Student: The target is ATP synthase subunit delta from Planctomycetaceae: MSEATEYPTVLDIGAEQLGKTYARALMAAAHNQGVADEVLGQLGEIVDEGLSANPRLAAALASPRVSESEKNAVVDRLFAGQIHPVLTNALKVMNAHGRLGYLRAVRDAATDIRDEQLGRVVAEIRTAVPITDDLREVVLRRLGETLGRHVRLNERIDTDLIGGMVVRVGDTVFDSSVAGRLAKVRQKVRDGFSQQLLRRAEAFVTADVGSSDDTDSSDAAAQ

The starting minibinder is: SEIEEIEEANDGIEERLENGEVNSEEDVQEAGENFEASEEAFVNLLKSPGDISSEDASKVVDALERSHDLLIAAIEAVKAAQ

Predicted complex (target, then binder):
Amino acid sequence: MSEATEYPTVLDIGAEQLGKTYARALMAAAHNQGVADEVLGQLGEIVDEGLSANPRLAAALASPRVSESEKNAVVDRLFAGQIHPVLTNALKVMNAHGRLGYLRAVRDAATDIRDEQLGRVVAEIRTAVPITDDLREVVLRRLGETLGRHVRLNERIDTDLIGGMVVRVGDTVFDSSVAGRLAKVRQKVRDGFSQQLLRRAEAFVTADVGSSDDTDSSDAAAQ
Amino acid sequence: SEIEEIEEANDGIEERLENGEVNSEEDVQEAGENFEASEEAFVNLLKSPGDISSEDASKVVDALERSHDLLIAAIEAVKAAQ
């Protein structure tokens, strides 16, 4: 069997690193002007509400068939007066080398850079269904108290989970999905699903996220 | 200009890479300092209050991307020499 090409192209190898490089410059410029949160928010809206919601726009901005001047005109038409000039400049500078297709990677890297600037810890939470605002608030509060740091939740839906939640902070993983599955099947209790998750989240965080091996079950069972 | 100095350093780093002359941590530090200079030039361009010319944007982006690639190549060359 002849070898298939297993390596990415030169563009694939450099794309993630270039996205980080653009994000570093963008966030440094925004930070120097005291507008980092504003710029990051606007970039997120462009990616999530602009490009994700409008695949034709995303394709046009990424297309080599659309000239640089046409793409700049689109940027001006859509965003002039709507976003901070640092972000407008970043879009046009990236477009000078046809890099507007990297905007999602730039946004993701910029979020990571901002988290680092603020000393913020990212906690990934995976659930089978979207969490309620009440559960989100409890998890954020308890993690912040336990870690002594600002926490940002990165929420993901994982339809393979059957009840419960998985929380990851750094290398530490807390997985209650098996326990939640068994409790849901056996109990069918009138308590709302949200109340069960709230009690598990509080017990989970109280057991010290950084000390997952120390599972004092009496505290988890009492809550 | 600042961009011209960055690109002259890029030319020198690239030549030494082609000749197999990049083999030490000092070589990586030189490439890293040039990349940092290119990042600063990029940051300054983003802060510009007026319209950015396509020529200025292209020069700064080219210097940034090139210096980034040369830094990565320098790191790889030094690792291979060790």
């Amino acid at each position: 069997m002849s070898e298939a090409t297993e390596y990415p192209t030169v563009l694939d190898i450099g794309a993630e690193q270039l996205g980080k490089t653009y994000a570093r410059a963008l966030m440094a410029a925004a930070h120097n002007q005291g507008v980092a949160d504003e710029v990051l928010g606007q970039l997120g809206e462009i990616v999530d509400e602009g490009l994700s919601a409008n695949p034709r726009l995303a394709a046009a901005l990424a297309s080599p068939r659309v000239s640089e001047s046409e793409k700049n005109a689109v940027v001006d038409r859509l965003f002039a007066g709507q976003i901070h000039p640092v972000l407008t400049n970043a879009l046009k500078v990236m477009n000078a080398h046809g890099r507007l297709g990297y905007l999602r990677a730039v946004r993701d890297a910029a979020t990571d850079i901002r988290d680092e600037q603020l000393g913020r810890v990212v906690a990934e939470i995976r659930t089978a269904v979207p969490i309620t605002d009440d559960l989100r608030e409890v998890v954020l509060r308890r993690l912040g108290e336990t870690l002594g740091r600002h926490v940002r939740l990165n929420e993901r839906i994982d339809t393979d989970l059957i009840g419960g939640m998985v929380v990851r902070v750094g290398d530490t993983v807390f997985d209650s999905s098996v326990a939640g599955r068994l409790a849901k099947v056996r109990q069918k209790v009138r308590d709302g699903f949200s109340q069960q998750l709230l009690r598990r989240a509080e017990a989970f965080v109280t057991a010290d996220v950084g000390s997952s091996d120390d599972t004092d079950s009496s505290d988890a069972a009492a809550q | 200009s600042e961009i011209e100095e960055i690109e002259e350093a890029n030319d020198g780093i690239e030549e030494r890479l082609e000749n197999g002359e990049v083999n030490s941590e000092e070589d990586v530090q030189e490439a890293g300092e040039n990349f940092e200079a290119s990042e600063e030039a990029f940051v300054n361009l983003l802060k510009s209050p007026g319209d950015i010319s396509s020529e200025d944007a292209s020069k700064v982006v080219d210097a940034l991307e090139r210096s980034h690639d040369l830094l990565i190549a320098a790191i790889e060359a030094v690792k291979a020499a060790q």

How does it sit?

Tutor: Its second and third helices lie against a mostly helical patch. The binder's Phe42, Val43 and Leu46 cover a surface including the target's Ala25 and Ala29, while its Ala57 and Val61 meet the target's Val93. Binder Glu39 and Glu65 form salt bridges with target Arg24 and Arg99, respectively. All structures and outcomes here are unverified predictions from a model.

Student: With that as the baseline, which binds more tightly, it or the A57N mutant?

Tutor: The baseline is predicted to. Ala57, in the third helix, rests on the target's Val93. Polar asparagine may suit that spot less well, but the mutant has no reliable pose to show why.

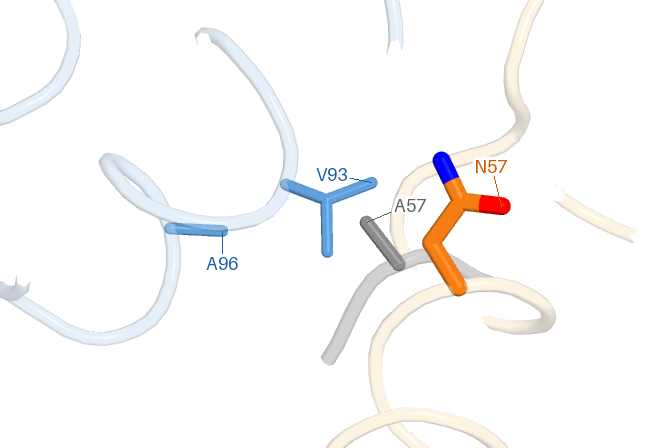
A57N beside target Val93 and Ala96, with the old side chain gray, the new one orange and target residues blue. Only one of the repeated predictions is pictured each time, with dashes for its possible hydrogen bonds; the text counts only contacts that most of the models share.

Student: Does V43F help or hurt?

Tutor: It hurts badly in the model. Val43, in the second helix, fits against the target's Ala25, Ala28 and Ala29. The mutant cannot be placed confidently; a ring is probably too bulky here.

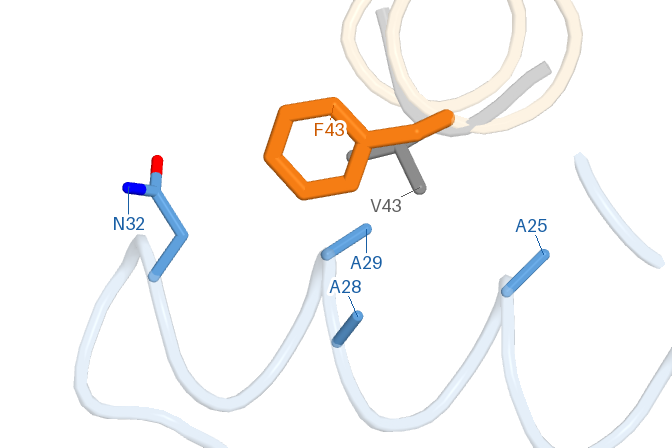
V43F near target Ala25, Ala28, Ala29 and Asn32.

Student: What do F42R and D62V together do to affinity?

Tutor: They greatly reduce predicted affinity and leave the pose uncertain. Phe42 sits against the target's Tyr22, Ala25 and Val93, whereas Asp62 only grazes its His97. Burying arginine's charge is the likelier problem, though the mutations aren't separated.

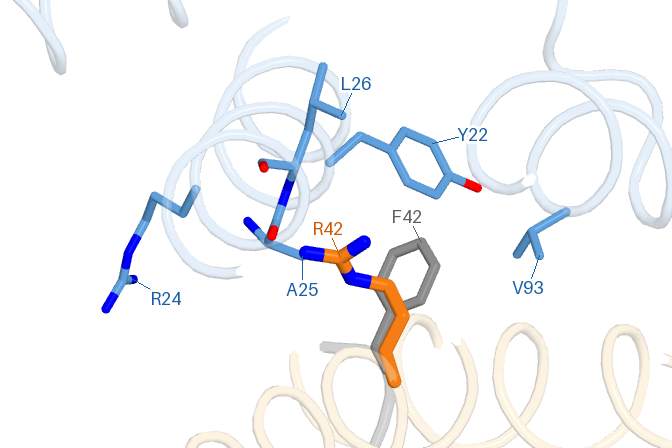
F42R, laid onto the earlier pose, near target Tyr22, Ala25 and Val93.

Student: Say whether A57I with V61Y hurts or helps.

Tutor: The pair hurts predicted binding severely, and no dependable pose emerges. Both original residues touch the target's Val93, so enlarging them may hold the third helix away.

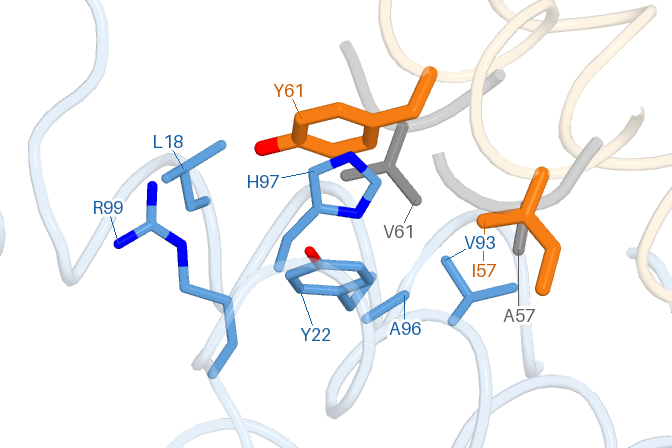
V61Y and A57I near target Tyr22, Val93 and His97.

Student: Is V61A with A73N bad news for binding?

Tutor: No, predicted binding rises greatly, making this the baseline. Ala61 still touches the target's Val93 and His97. The binder's Leu64 and Glu65 now pack against target Tyr22, and Glu65 hydrogen-bonds to target His97, although binder Leu45 and Leu46 leave Val93. Perhaps alanine lets the helix settle closer. Position 73 makes no lasting contact either way, but its share is unknown.

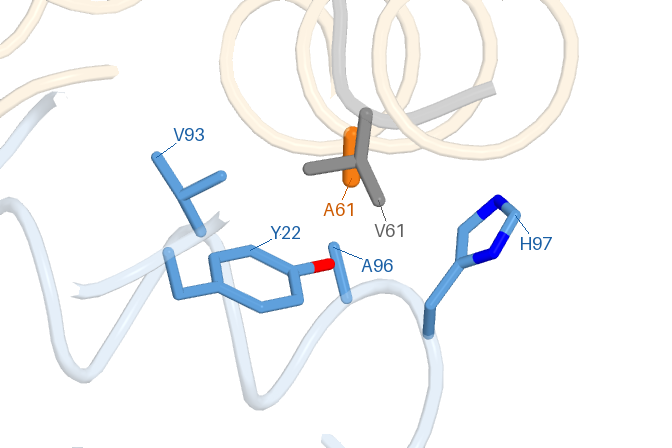
V61A near target Tyr22, Val93 and His97.

Student: Would you keep or drop H68S with D69L?

Tutor: Keep it as the new baseline; predicted binding improves. His68 only brushes the target's Thr21, while Ser68 nestles against it and forms a hydrogen bond, plausibly the benefit. Binder Ile72 also reaches target Gln17, though Glu65 loses its bond to target His97. Position 69 stays off the interface, but could contribute indirectly.

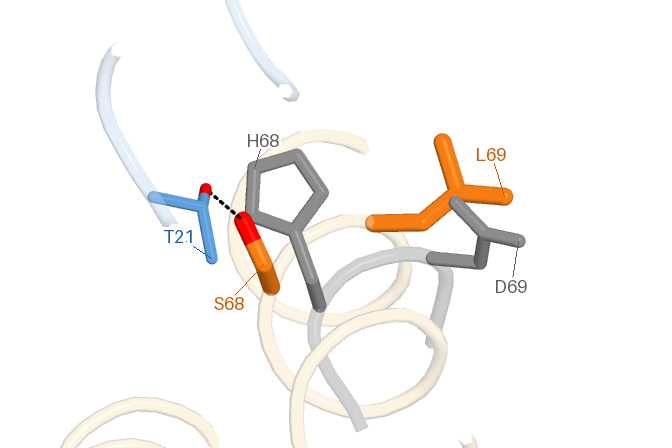
H68S and D69L with target Thr21.

Student: Compare A57N on this background with the baseline: which binds more tightly?

Tutor: Neither; they look equivalent in the model, so the baseline stays. Asn57 keeps alanine's contact with the target's Val93, while binder Ile52 leaves target Asn89. The earlier penalty evidently depends on context.

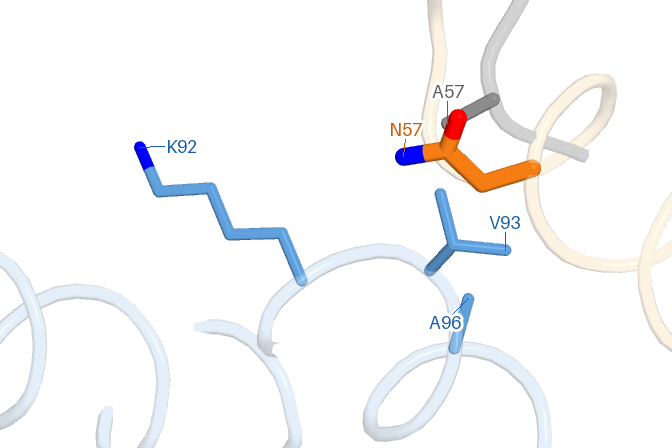
A57N near target Lys92, Val93 and Ala96.

Student: Does E39Y with A61V help or hurt?

Tutor: It hurts greatly, by prediction. Tyr39 trades the salt bridge with the target's Arg24 for a hydrogen bond to that residue's backbone. With valine back at 61, binder Leu64 leaves target Tyr22 and binder Ser68 loses its hydrogen bond. Both lost charge and added bulk may matter.

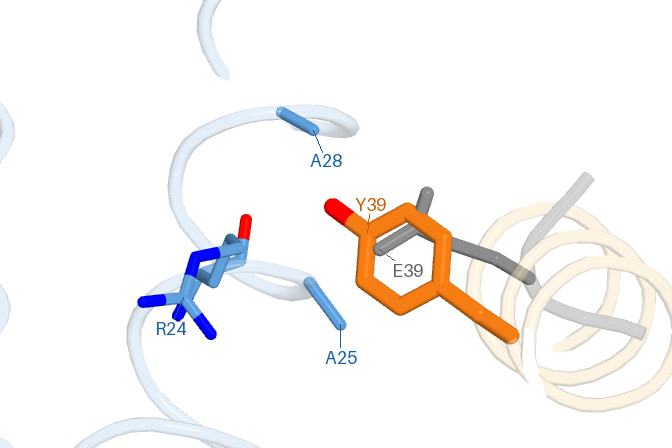
E39Y near target Arg24, Ala25 and Ala28.

Student: What do L64T and E65W do to affinity?

Tutor: They reduce it sharply in the model. Thr64 keeps the target's Thr21 but loses its Tyr22. Trp65 lies against target Gly14 and Leu18, giving up glutamate's hydrogen bond to Tyr22 and salt bridge to Arg99. The ring's packing apparently cannot replace all that.

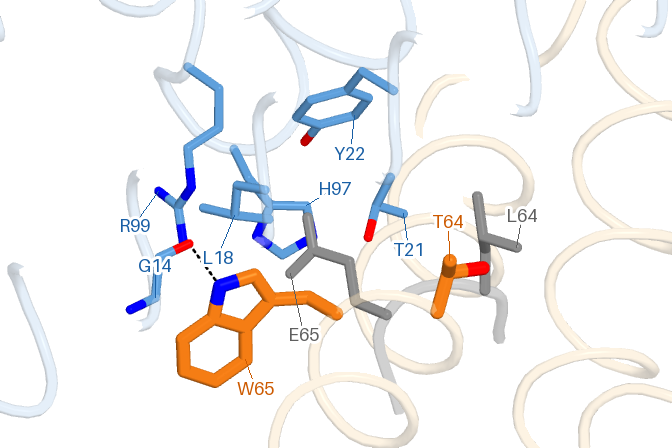
E65W and L64T near target Gly14, Leu18, Thr21, Tyr22 and Arg99.

Student: Say whether E39D with S68Y hurts or helps.

Tutor: It hurts predicted binding heavily. Asp39 keeps the charge but seems too short to bridge to the target's Arg24. Tyr68 hydrogen-bonds to target Gln17 instead of Thr21. Either change could be responsible.

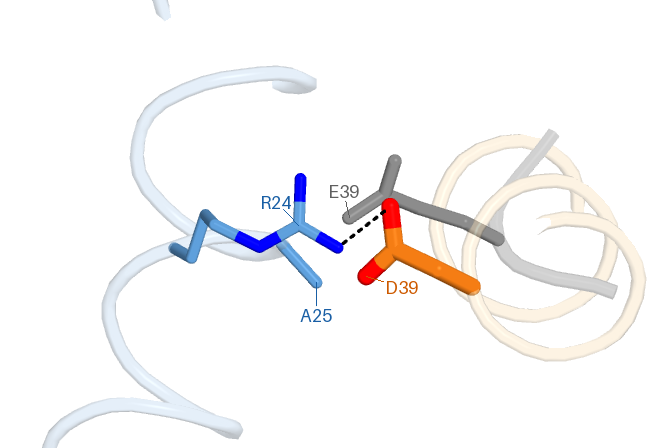
E39D near target Arg24 and Ala25.

Student: Is A61I with D62E bad news?

Tutor: Yes, predicted binding suffers. Ile61 touches more of the target, including Tyr22 and Met94, yet binder Leu64 loses Tyr22, as it does with valine at 61. Branched side chains may act as a wedge. Glu62 meets target His97 just as aspartate does.

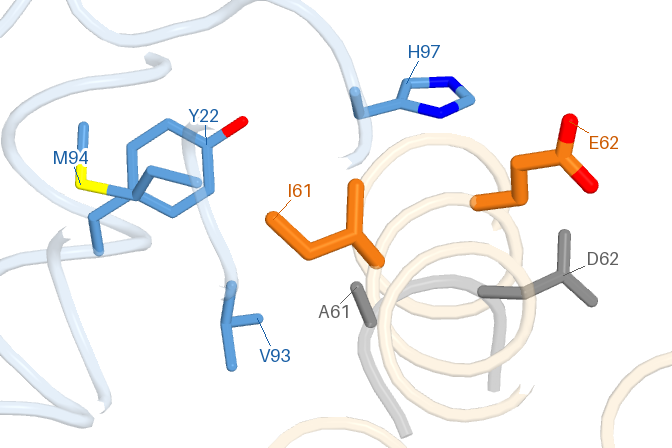
A61I and D62E near target Tyr22, Val93, Met94 and His97.

Student: Would you keep or drop A61P with D62E?

Tutor: Either way; predicted binding hardly shifts, so the baseline stands. Compact Pro61 touches the target's Val93 and His97 without costing Leu64 its contact, although proline often strains helices. Since both mutants share Glu62, isoleucine looks responsible for the previous loss.

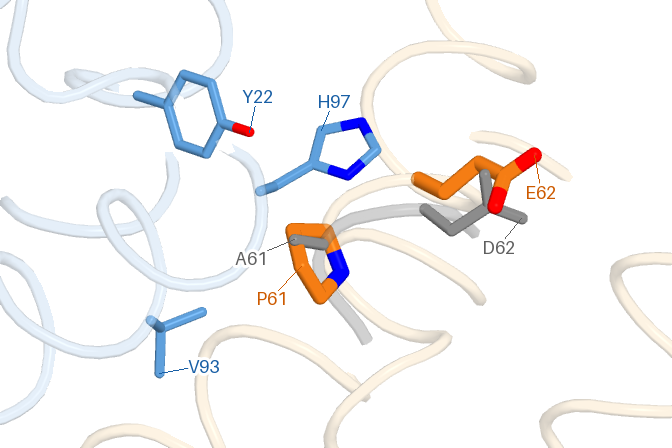
A61P and D62E near target Tyr22, Val93 and His97.

Student: Which binds more tightly, the baseline or E39D with E65Q?

Tutor: The baseline, by a wide predicted margin. The mutant has no trustworthy pose. Shortening one glutamate and neutralizing the other probably undermines the salt bridges to both the target's Arg24 and Arg99.

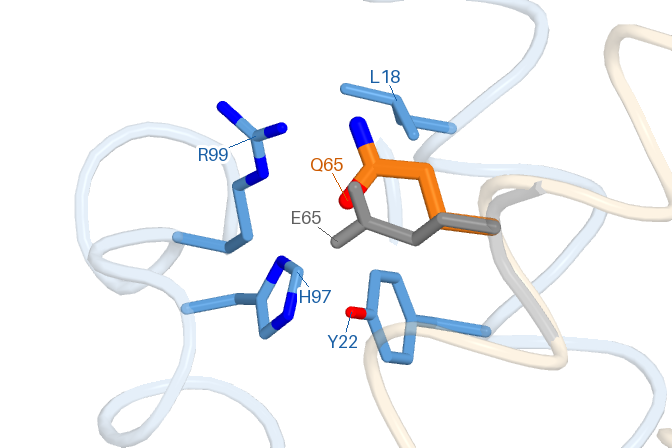
E65Q, laid onto the earlier pose, near target Leu18, Tyr22, His97 and Arg99.

Student: Does E65H alone help or hurt?

Tutor: It hurts predicted binding greatly. His65 touches the target's His97 but abandons its Leu18, Tyr22 and Arg99. The pose shifts, and binder Glu39 loses packing too. This single mutation suggests that Glu65 anchors the arrangement.

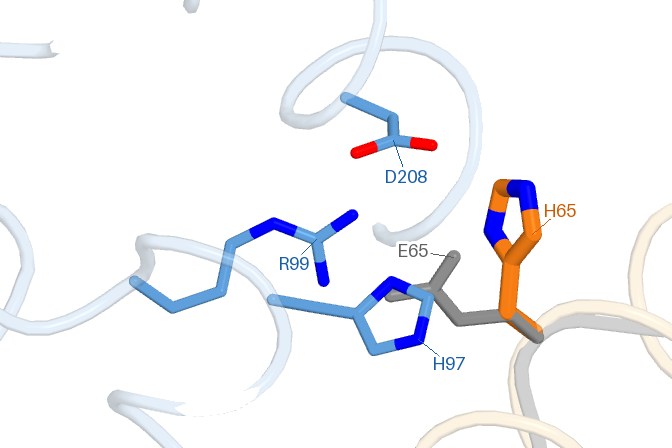
E65H, with the old binder laid onto the new pose, near target His97, Arg99 and Asp208.

Student: What does F35L do to affinity?

Tutor: It leaves predicted affinity about the same, and isn't carried forward. Phe35, in the second helix, only skims the target's Thr21 and Arg24, and leucine just skims Arg24. This edge position seems to contribute little.

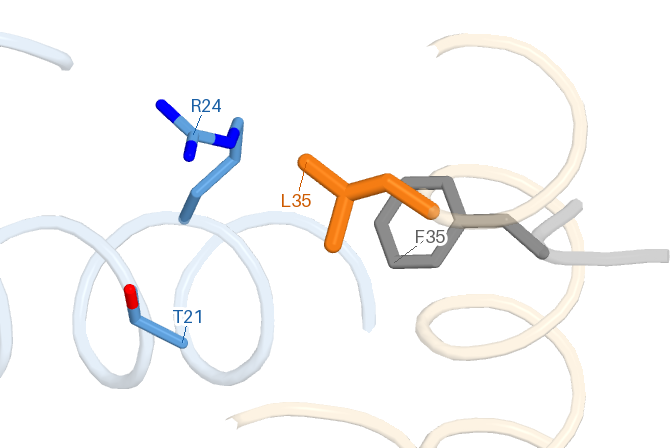
F35L near target Thr21 and Arg24.

Student: Say whether A57I with E65D hurts or helps.

Tutor: It hurts severely in the model, leaving no convincing pose. Aspartate may fall short of the target's Tyr22 and Arg99, and isoleucine may crowd its Val93. Their effects can't be separated.

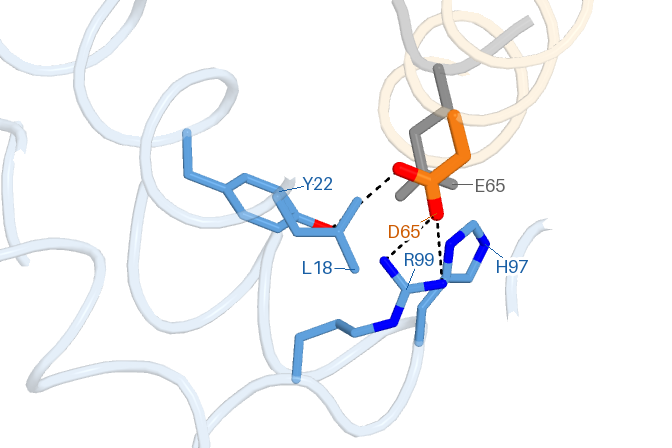
E65D near target Leu18, Tyr22, His97 and Arg99.

Student: Is L46V bad news?

Tutor: No, predicted binding rises, and this becomes the baseline. Val46, late in the second helix, gives up the target's Leu26 and Ala29 but keeps Asn89 and Ala90, including the backbone hydrogen bond to Asn89. Binder Phe42 now reaches target Leu26 and Ala90, so the shorter side chain may make room for the ring.

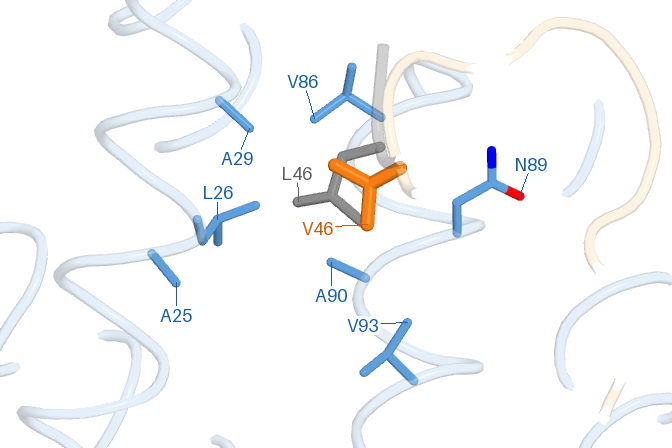
L46V near target Leu26, Ala29, Asn89 and Ala90.

Student: Would you keep or drop F42M with L69I?

Tutor: Either way; predicted binding is about equal, so the baseline remains. Met42 preserves phenylalanine's contacts except the target's Leu26, suggesting that a flexible hydrophobic chain can stand in for the ring. Position 69 still has no persistent contact.

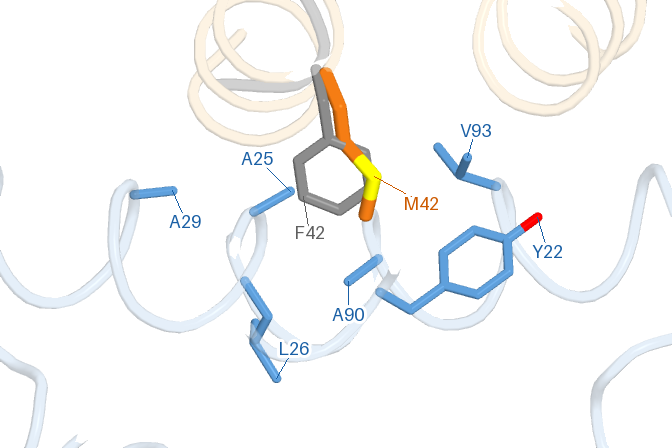
F42M near target Tyr22, Ala25, Leu26, Ala90 and Val93.

Student: Which design comes out best?

Tutor: The one carrying L46V, V61A, H68S, D69L and A73N. It has a confidently modelled interface and is predicted to bind far better than the start: SEIEEIEEANDGIEERLENGEVNSEEDVQEAGENFEASEEAFVNLVKSPGDISSEDASKVADALERSSLLLINAIEAVKAAQ

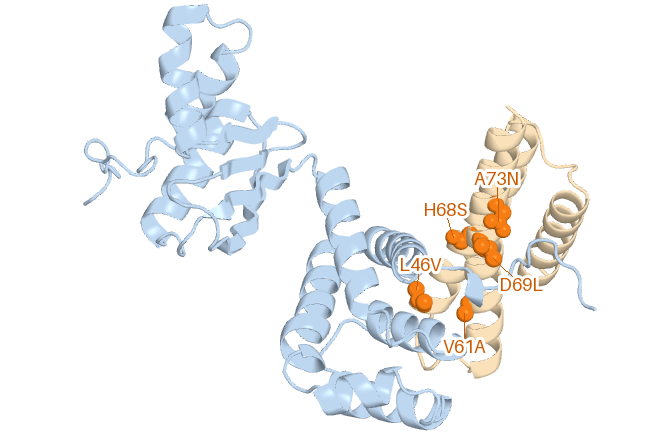
The final complex, target pale blue and binder pale orange, with side chains that differ from the start as orange spheres.

Student: So what does this target want from a binder?

Tutor: The predictions favor a close-fitting hydrophobic center flanked by glutamates. That means phenylalanine or methionine at binder position 42, against the target's Tyr22, Ala25 and Val93, valines at 43 and 46, and probably leucine at 64. Position 61 favors something compact, such as alanine, facing target Val93 and His97. Ser68 suits target Thr21.

Glu65 should stay, pairing with target Tyr22 and Arg99. So should Glu39, opposite target Arg24, though it only changes alongside other mutations. Positions 35 and 69 look more forgiving.

The predictions argue against a ring at 43, branched or bulky residues at 61, and shortening or neutralizing either glutamate; less certainly, they argue against charge at 42 and isoleucine at 57. On this surface, a side chain that touches more of the target can cost its neighbors their fit.